User: The target is an acyltransferase from Pseudomonadota, possibly just one domain of the protein. What is the site like, and how does this 89-residue minibinder sit on it?

Target sequence: MQISRSAKLDLTNPRGIHIGDRTLVSFDAAILSHDFVGNRHLDTWIGANCFIGARVVIMPGVRVGDHSVIGAGSVVTRDIPAHSLAMGNPARVVREGIMTARWGIMDPRVLAREGLVLPGTAQPS

Starting binder: GGSEERRELIILILEMLLEQYEEMREMMKEDSSEYRKLIKYFLRYGGPGSKEELRQAIRDYRDVLREYRDFKREIRRAFREAIRLLRQQ

This is the structural model for those sequences.
């Protein structure tokens, strides 16, 4: 797990922040676990093998699934499924079915080893 | 068609790898600057009682540099593979 020194983990509820193995949190990202408006502590979960881009904001109570990449500057207000590329403010899933190596690296060699199919070869019915 | 979708995904992967690489470089610069400041502080102002803190700071700095080197290596390998796949089109 690699977390930038400038990343901001919510100190008001630090035990509410859960980050999986081999995830990278880039500079100036903010991971929140306190709902200031509702004055509540909400657990925020980031999976394993994720890449949390620079200046991303993860809102309290959000769950980001394993092997997901959150593009720089995104504001994540809702859960992100595993194996997803999400970006924007508010963040939206722009690509599903991705696979990542450690630190959330989008590595096509991992796709081949895991047997995943590149888009355009199979269509869900 | 499906060949075009495959090509578009490979290009997306290349773009994301470049962004991941650039962010890693910035993180490395930030961390290196902070560890150098910490180590210099202990060397200049630390007494005998801070000797273990200095050793730990040096070990931590070496560990962080090793992780960034490994990250850079994995990104470069991933980038080369994506280029290879793009050229097989």
């Amino acid at each position: 797990m690699q977390i930038s020194r400038s990343a901001k983990l919510d100190l008001t509820n630090p035990r509410g922040i859960h980050i999986g193995d081999r995830t990278l949190v880039s500079f100036d990202a903010a991971i929140l676990s306190h709902d200031f408006v509702g004055n509540r502590h909400l657990d925020t979960w980031i999976g394993a093998n994720c890449f949390i881009g620079a200046r991303v904001v993860i809102m309290p109570g959000v769950r980001v699934g394993d092997h997901s990449v959150i593009g720089a500057g995104s504001v994540v207000t809702r859960d992100i499924p595993a194996h997803s590329l999400a970006m924007g403010n508010p963040a939206r899933v722009v690509r599903e079915g991705i696979m990542t190596a450690r630190w959330g690296i989008m590595d096509p060699r991992v796709l081949a080893r895991e047997g995943l199919v590149l888009p355009g070869t199979a269509q869900p019915s | 068609g499906g060949s075009e979708e495959r090509r578009e995904l490979i290009i997306l992967i290349l773009e994301m790898l470049l962004e991941q690489y650039e962010e890693m470089r910035e993180m490395m610069k930030e961390d290196s600057s902070e560890y150098r400041k910490l180590i210099k502080y202990f060397l200049r102002y630390g007494g005998p009682g801070s000797k273990e803190e200095l050793r730990q700071a040096i070990r931590d700095y070496r560990d962080v540099l090793r992780e960034y080197r490994d990250f850079k290596r994995e990104i470069r390998r991933a980038f080369r593979e994506a280029i290879r796949l793009l050229r097989q089109q």

Advisor: The site spans strands, loops and a short helix. It includes the target's nonpolar Leu24, Phe27, Phe51, Leu85, Trp103, Ile105, Met106 and Pro108, along with serines and arginines. The binder lays two helices against it. All structures and outcomes here are computed predictions about the interface, not measurements. Each round is compared with the baseline, the best design so far.

User: Does Q20V give the target a stronger predicted partner than the starting design?

Advisor: No, a far weaker one in the prediction. The binder's Gln20, in helix 1, rests against the target's Phe51 and hydrogen-bonds to the backbone of Gly104 and Met106. Valine is shorter and has no side-chain donor or acceptor. The variant cannot be placed reliably on the target, which suggests those bonds help anchor the binder.

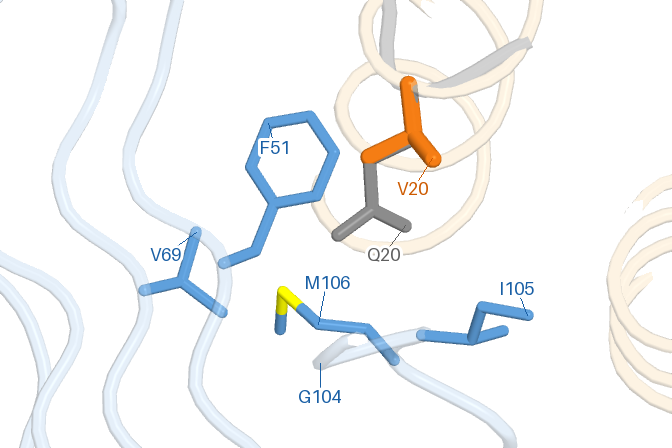
Q20V laid onto the earlier design's pose near the target's Phe51, Gly104 and Met106, with the old side chain gray, the new one orange and target residues blue. Throughout, dashed lines are the polar contacts of just the one model drawn; the discussion ignores those that don't recur across predictions.

User: Is this binder improved by L12A?

Advisor: It appears not; predicted binding worsens greatly. Leu12, in helix 1, lies against the target's Leu85 and Arg95, whereas alanine reaches only Arg95. The binder's Glu23 also loses touch with the target's Phe27. A lone methyl group probably leaves a gap where the two leucines meet.

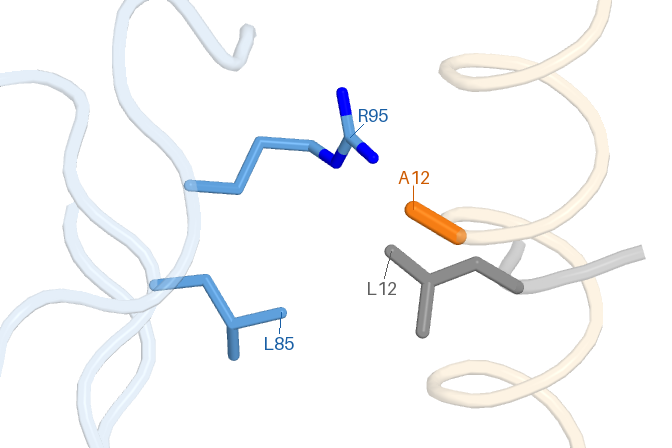
L12A beside the target's Leu85 and Arg95.

User: Determine whether the E23F variant retains, exceeds or falls short of the baseline's predicted binding.

Advisor: It falls far short in the prediction. Glu23, in helix 1, hydrogen-bonds to the target's Ser26 and the backbone of Ala54, and nestles against Phe27, Phe51, Gly53 and Ala54. Phenylalanine keeps only the Phe27 contact. A salt bridge appears between the binder's Glu74 and the target's Arg102 but does not compensate. Despite its aromatic neighbors, this spot seems to need a hydrogen-bond acceptor.

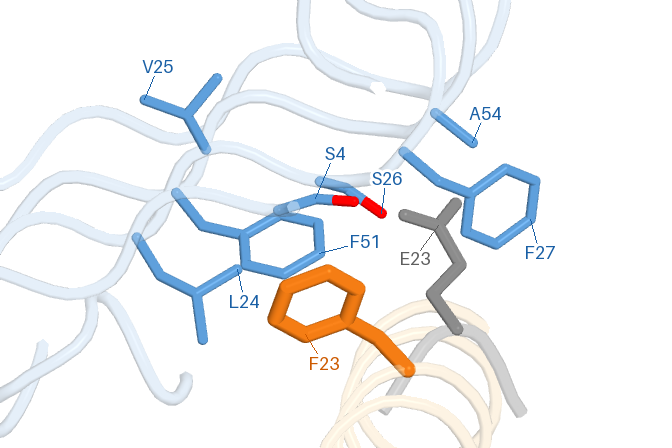
E23F with the target's Ser26, Phe27, Phe51 and Ala54.

User: Tighter or looser modelled binding after A78E?

Advisor: Much looser, as modelled. Ala78, in helix 2, sits against the target's Asp107. Glutamate would bring extra bulk and a negative charge next to that acidic residue. No dependable binding position emerges for the variant, so crowding and repulsion are only plausible explanations.

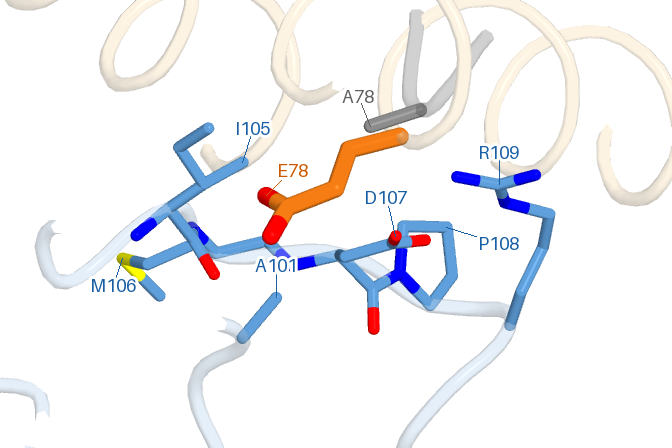
A78E laid onto the earlier design's pose, near the target's Met106, Asp107 and Pro108.

User: If we make F71W, do we lose predicted affinity?

Advisor: No, predicted affinity is about the same. Phe71, in helix 2, touches the target's Leu24, Trp103 and Ile105, and tryptophan keeps the latter two. The binder's Asp70 parts from Trp103, while its Glu74 gains the salt bridge with the target's Arg102. Either aromatic ring seems to suit this nonpolar patch. With no clear gain, Phe71 stays.

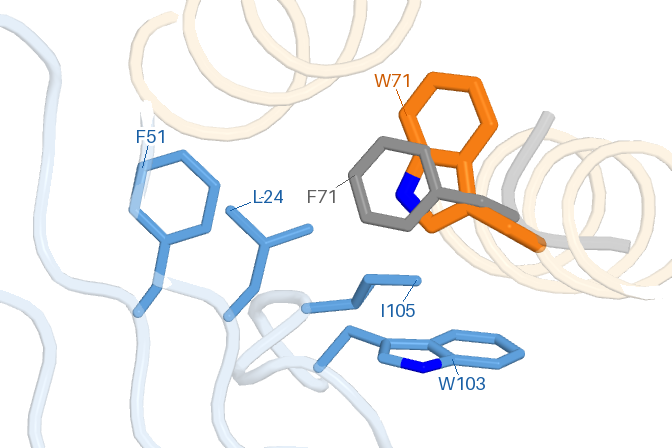
F71W with the target's Leu24, Trp103 and Ile105.

User: Explain what Q20R does to predicted binding.

Advisor: It severely impairs predicted binding. As with valine, the model finds no trustworthy arrangement for the complex. Arginine can donate hydrogen bonds, but it is longer, charged and unable to accept them. Glutamine's reach and neutral amide probably match the target's backbone at Gly104 and Met106 in a way neither replacement can.

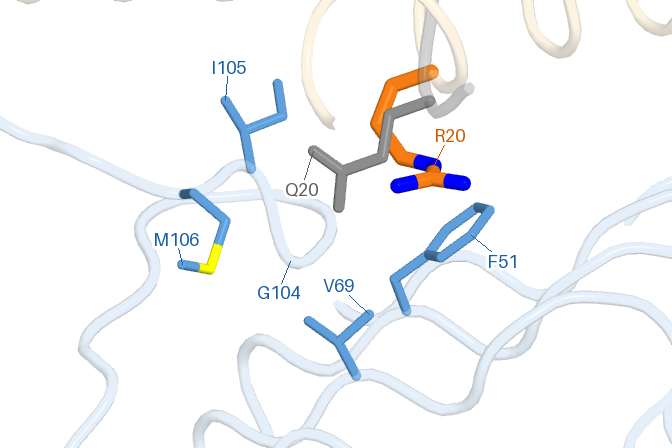
Q20R near the target's Phe51, Gly104 and Met106.

User: Does E67F give the target a stronger predicted partner than the baseline?

Advisor: Yes, a stronger one in the prediction. Glu67, in helix 2, only grazes the target's Gln2 and Trp103. Phenylalanine settles against both and also reaches the target's Leu24, probably covering nonpolar surface that a carboxylate suits poorly.

Elsewhere, the binder's Glu74 pairs with the target's Arg102, and its Arg77 moves away from the like-charged Arg109. Its Glu23 and Asp31 lose contact with the target's Phe27 and Arg5, respectively. The salt bridge also appears with E23F and F71W, so the new packing is the likelier cause. E67F is carried into the baseline.

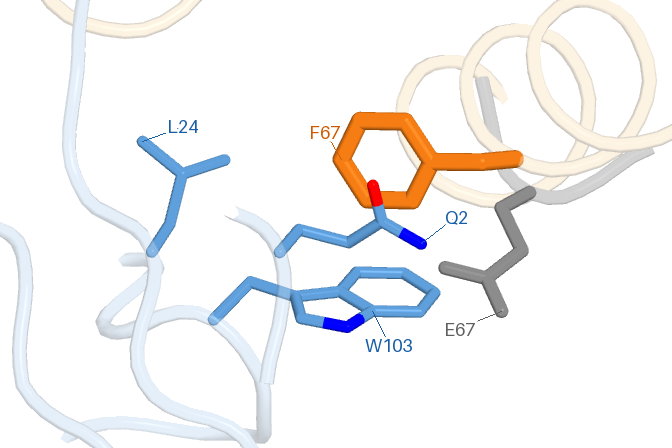
E67F with the target's Gln2, Leu24 and Trp103.

User: Is the binder improved by G2L?

Advisor: It appears not; predicted binding hardly changes. Position 2 lies at the start of helix 1, and neither glycine nor leucine makes lasting contact with the target. The added nonpolar group has nothing there to cover, and Gly2 stays.

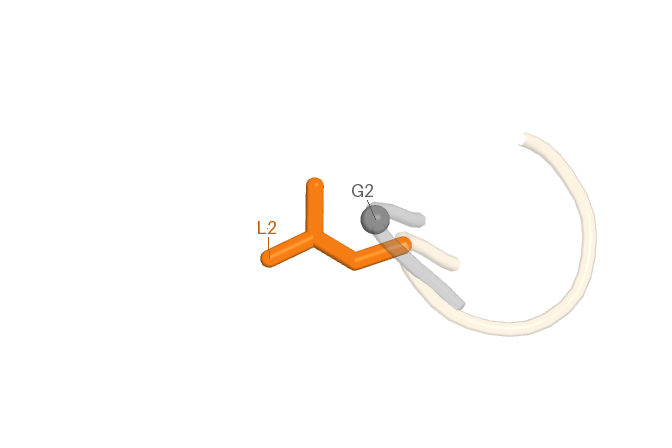
G2L, with no target residue close enough to draw.

User: Determine whether Q88R retains, exceeds or falls short of the baseline's predicted binding.

Advisor: It retains about the same predicted binding. At the far end of helix 2, neither glutamine nor arginine engages the target consistently, so the new charge finds no partner. The edit is not kept.

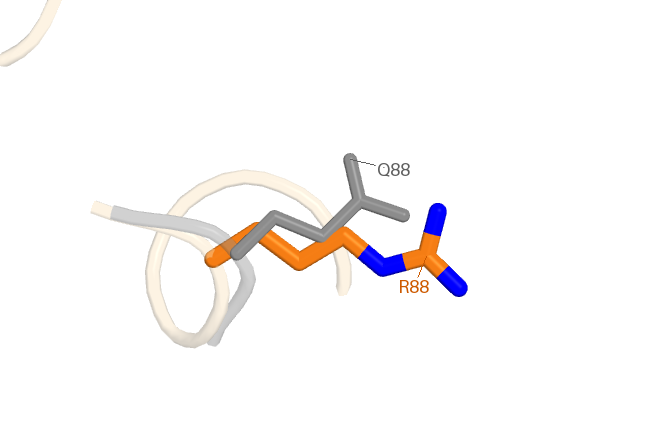
Q88R, with no target residue near enough to show.

User: Tighter or looser modelled binding after M24V?

Advisor: Tighter, as modelled. The binder's Met24, in helix 1, has no stable contact with the target, but valine tucks against the target's Leu24 and Phe51. A compact, branched side chain seems to fit here better than a long, flexible one.

The surroundings adjust too. The binder's Glu23 now packs against the target's Ser26, and its Asp31 hydrogen-bonds to Ser4, though its Glu30 nears the like-charged Asp28. The binder's Met27 and Phe71 let go of the target's Leu24, and its Glu74 leaves Trp103. M24V joins E67F in the baseline.

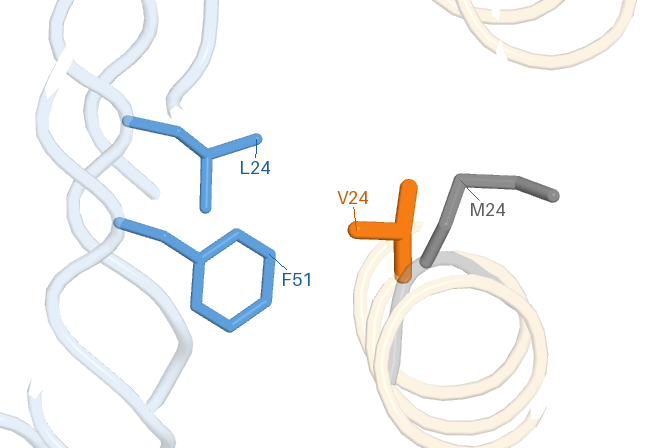
M24V beside the target's Leu24 and Phe51.

User: If we make V24Y, do we lose predicted affinity?

Advisor: Yes, predicted affinity falls. Tyrosine holds neither of valine's contacts with the target's Leu24 and Phe51. The binder's Met27 and Phe71 return to that leucine, while its Glu23 packs less against the target's Ser26 and its Ala78 loses Pro108, its neighbor in this baseline. Like methionine, tyrosine is probably too large for the niche, so Val24 stays.

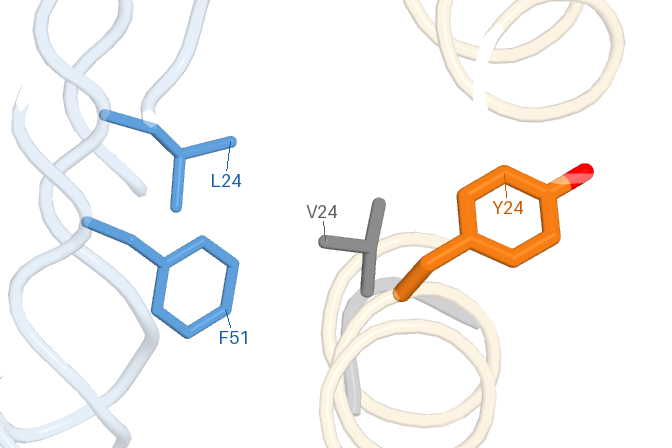
V24Y beside the target's Leu24 and Phe51.

User: Explain what D70E does to predicted binding.

Advisor: It leaves predicted binding essentially unchanged. Asp70, in helix 2, leans on the target's Trp103. Glutamate keeps that contact and, being one carbon longer, forms a salt bridge with Arg102. The bridge may add little because the binder's Glu74 already pairs with that arginine. The baseline keeps Asp70.

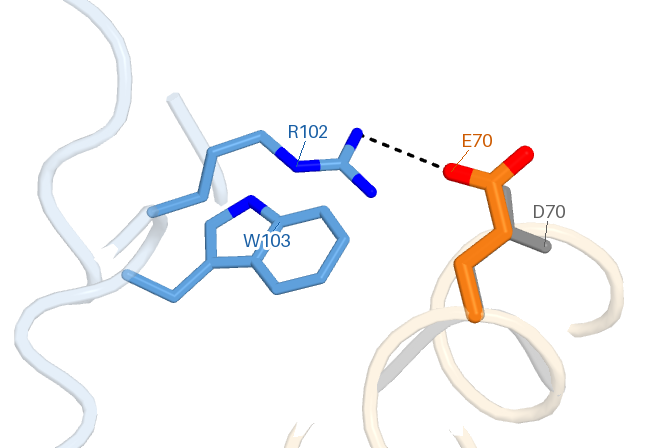
D70E with the target's Arg102 and Trp103.

User: Does D60E give the target a stronger predicted partner than the baseline?

Advisor: No, an equivalent one in the prediction. Asp60, in helix 2, makes no persistent contact, while glutamate reaches the target's Arg5 to form a salt bridge. Meanwhile the binder's Ala78 and Glu81 lose the target's Pro108 and Arg109, respectively. The changes may cancel, or competition from water may leave the bridge worth little. The edit is dropped.

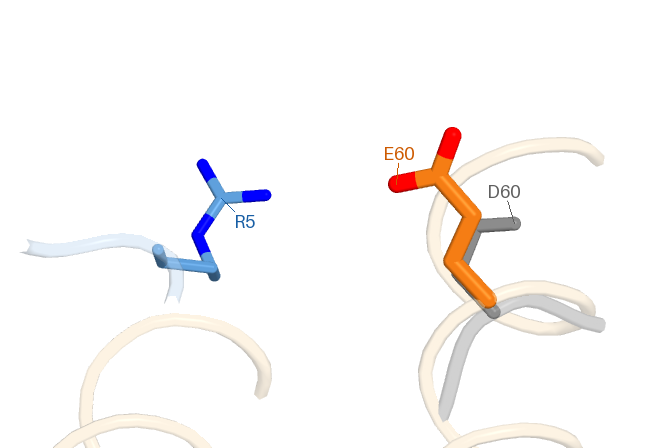
D60E beside the target's Arg5.

User: Is the binder improved by Q88R now that it carries Val24?

Advisor: It appears not; predicted binding again stays about level. Gln88 still has no regular partner, and arginine now lies near the target's Arg113. Like charges repel, but a flexible side chain at a helix end can probably tolerate that. Gln88 stays.

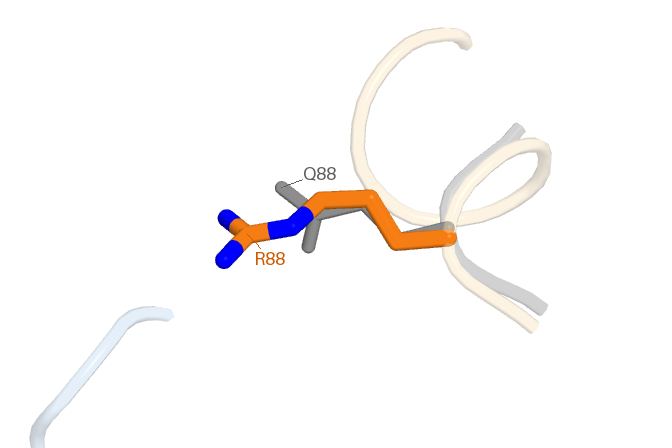
Q88R on the Val24 baseline, with no target residue close enough to draw.

User: Determine whether E23L retains, exceeds or falls short of the baseline's predicted binding.

Advisor: Its predicted binding falls far short. Leucine cannot make glutamate's hydrogen bonds to the target's Ser26 and Ala54 backbone, and it keeps no firm contact at all. The binder shifts on the target: its Met27 leaves the target's Phe27, its Glu81 leaves Arg109, and its Glu30 moves away from Asp28. Together with E23F, this suggests that Glu23's polar bonds help fix the binder's position.

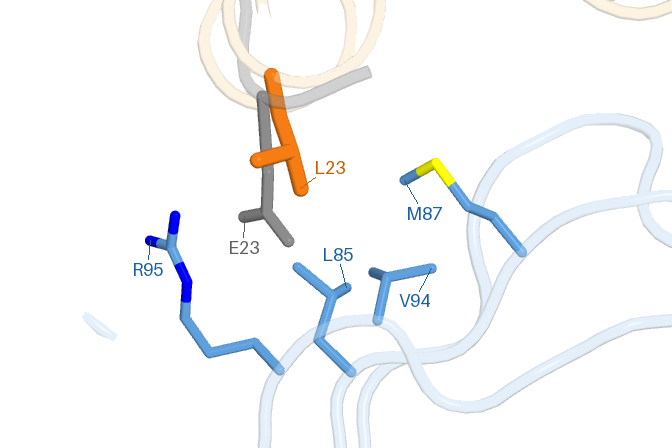
E23L with the old binder laid onto the new pose, near the target's Leu85, Met87, Val94 and Arg95.

User: Tighter or looser modelled binding after A78S?

Advisor: Neither, really, as modelled. Serine trades alanine's contact with the target's Pro108 for a hydrogen bond to the backbone of Met106. The binder's Glu81 loses the target's Arg109, and its Glu30 moves clear of Asp28. Set beside A78E, this suggests the position tolerates polarity when the side chain is small and uncharged. Ala78 remains.

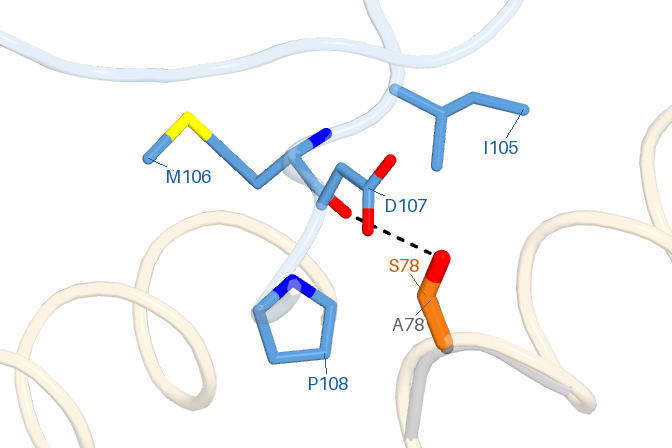
A78S with the target's Met106, Asp107 and Pro108.

User: If we make F71K, do we lose predicted affinity?

Advisor: Yes, predicted affinity falls sharply. In this baseline Phe71 rests on the target's Trp103 and Ile105, and lysine holds only Trp103. Helix 1 loosens too: the binder's Glu23 loses packing against the target's Ser26 and Ala54, and its Val24 leaves the target's Leu24. Since tryptophan is tolerated, the likely problem is putting a thin, charged chain where a broad ring covers nonpolar surface.

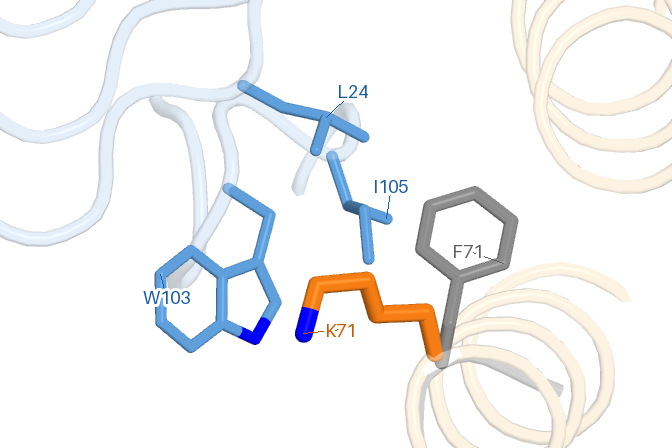
F71K with the target's Leu24, Trp103 and Ile105.

User: Which design comes out best overall?

Advisor: The one carrying E67F and M24V. It is predicted to bind better than the starting design, and its interface is modelled with confidence.

Final binder: GGSEERRELIILILEMLLEQYEEVREMMKEDSSEYRKLIKYFLRYGGPGSKEELRQAIRDYRDVLRFYRDFKREIRRAFREAIRLLRQQ

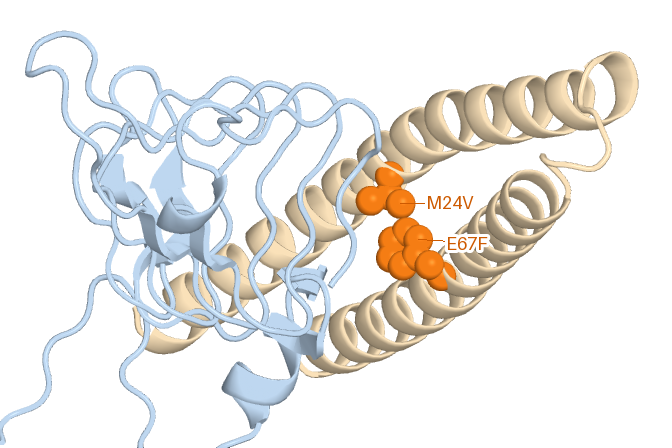
The whole final complex, with the target pale blue, the binder pale orange and the side chains that differ from the start as orange spheres.

User: What does this target want from a binder?

Advisor: The predictions favor polar anchors amid well-fitted nonpolar side chains. On helix 1, they favor Gln20 bonding to the target's Gly104 and Met106 backbone, and Glu23 bonding to its Ser26 and Ala54. They also favor leucine at binder position 12, against the target's Leu85, and compact valine at position 24, against its Leu24 and Phe51. On helix 2, they favor aromatic rings at positions 67 and 71 around the target's Trp103, and a small, uncharged residue at 78.

Extra salt bridges from binder positions 60 and 70 bring no predicted gain, nor do the edits near the chain ends. The predictions argue against replacing either polar anchor, shrinking Leu12, putting a large side chain at 24, or placing lysine at 71 or glutamate at 78.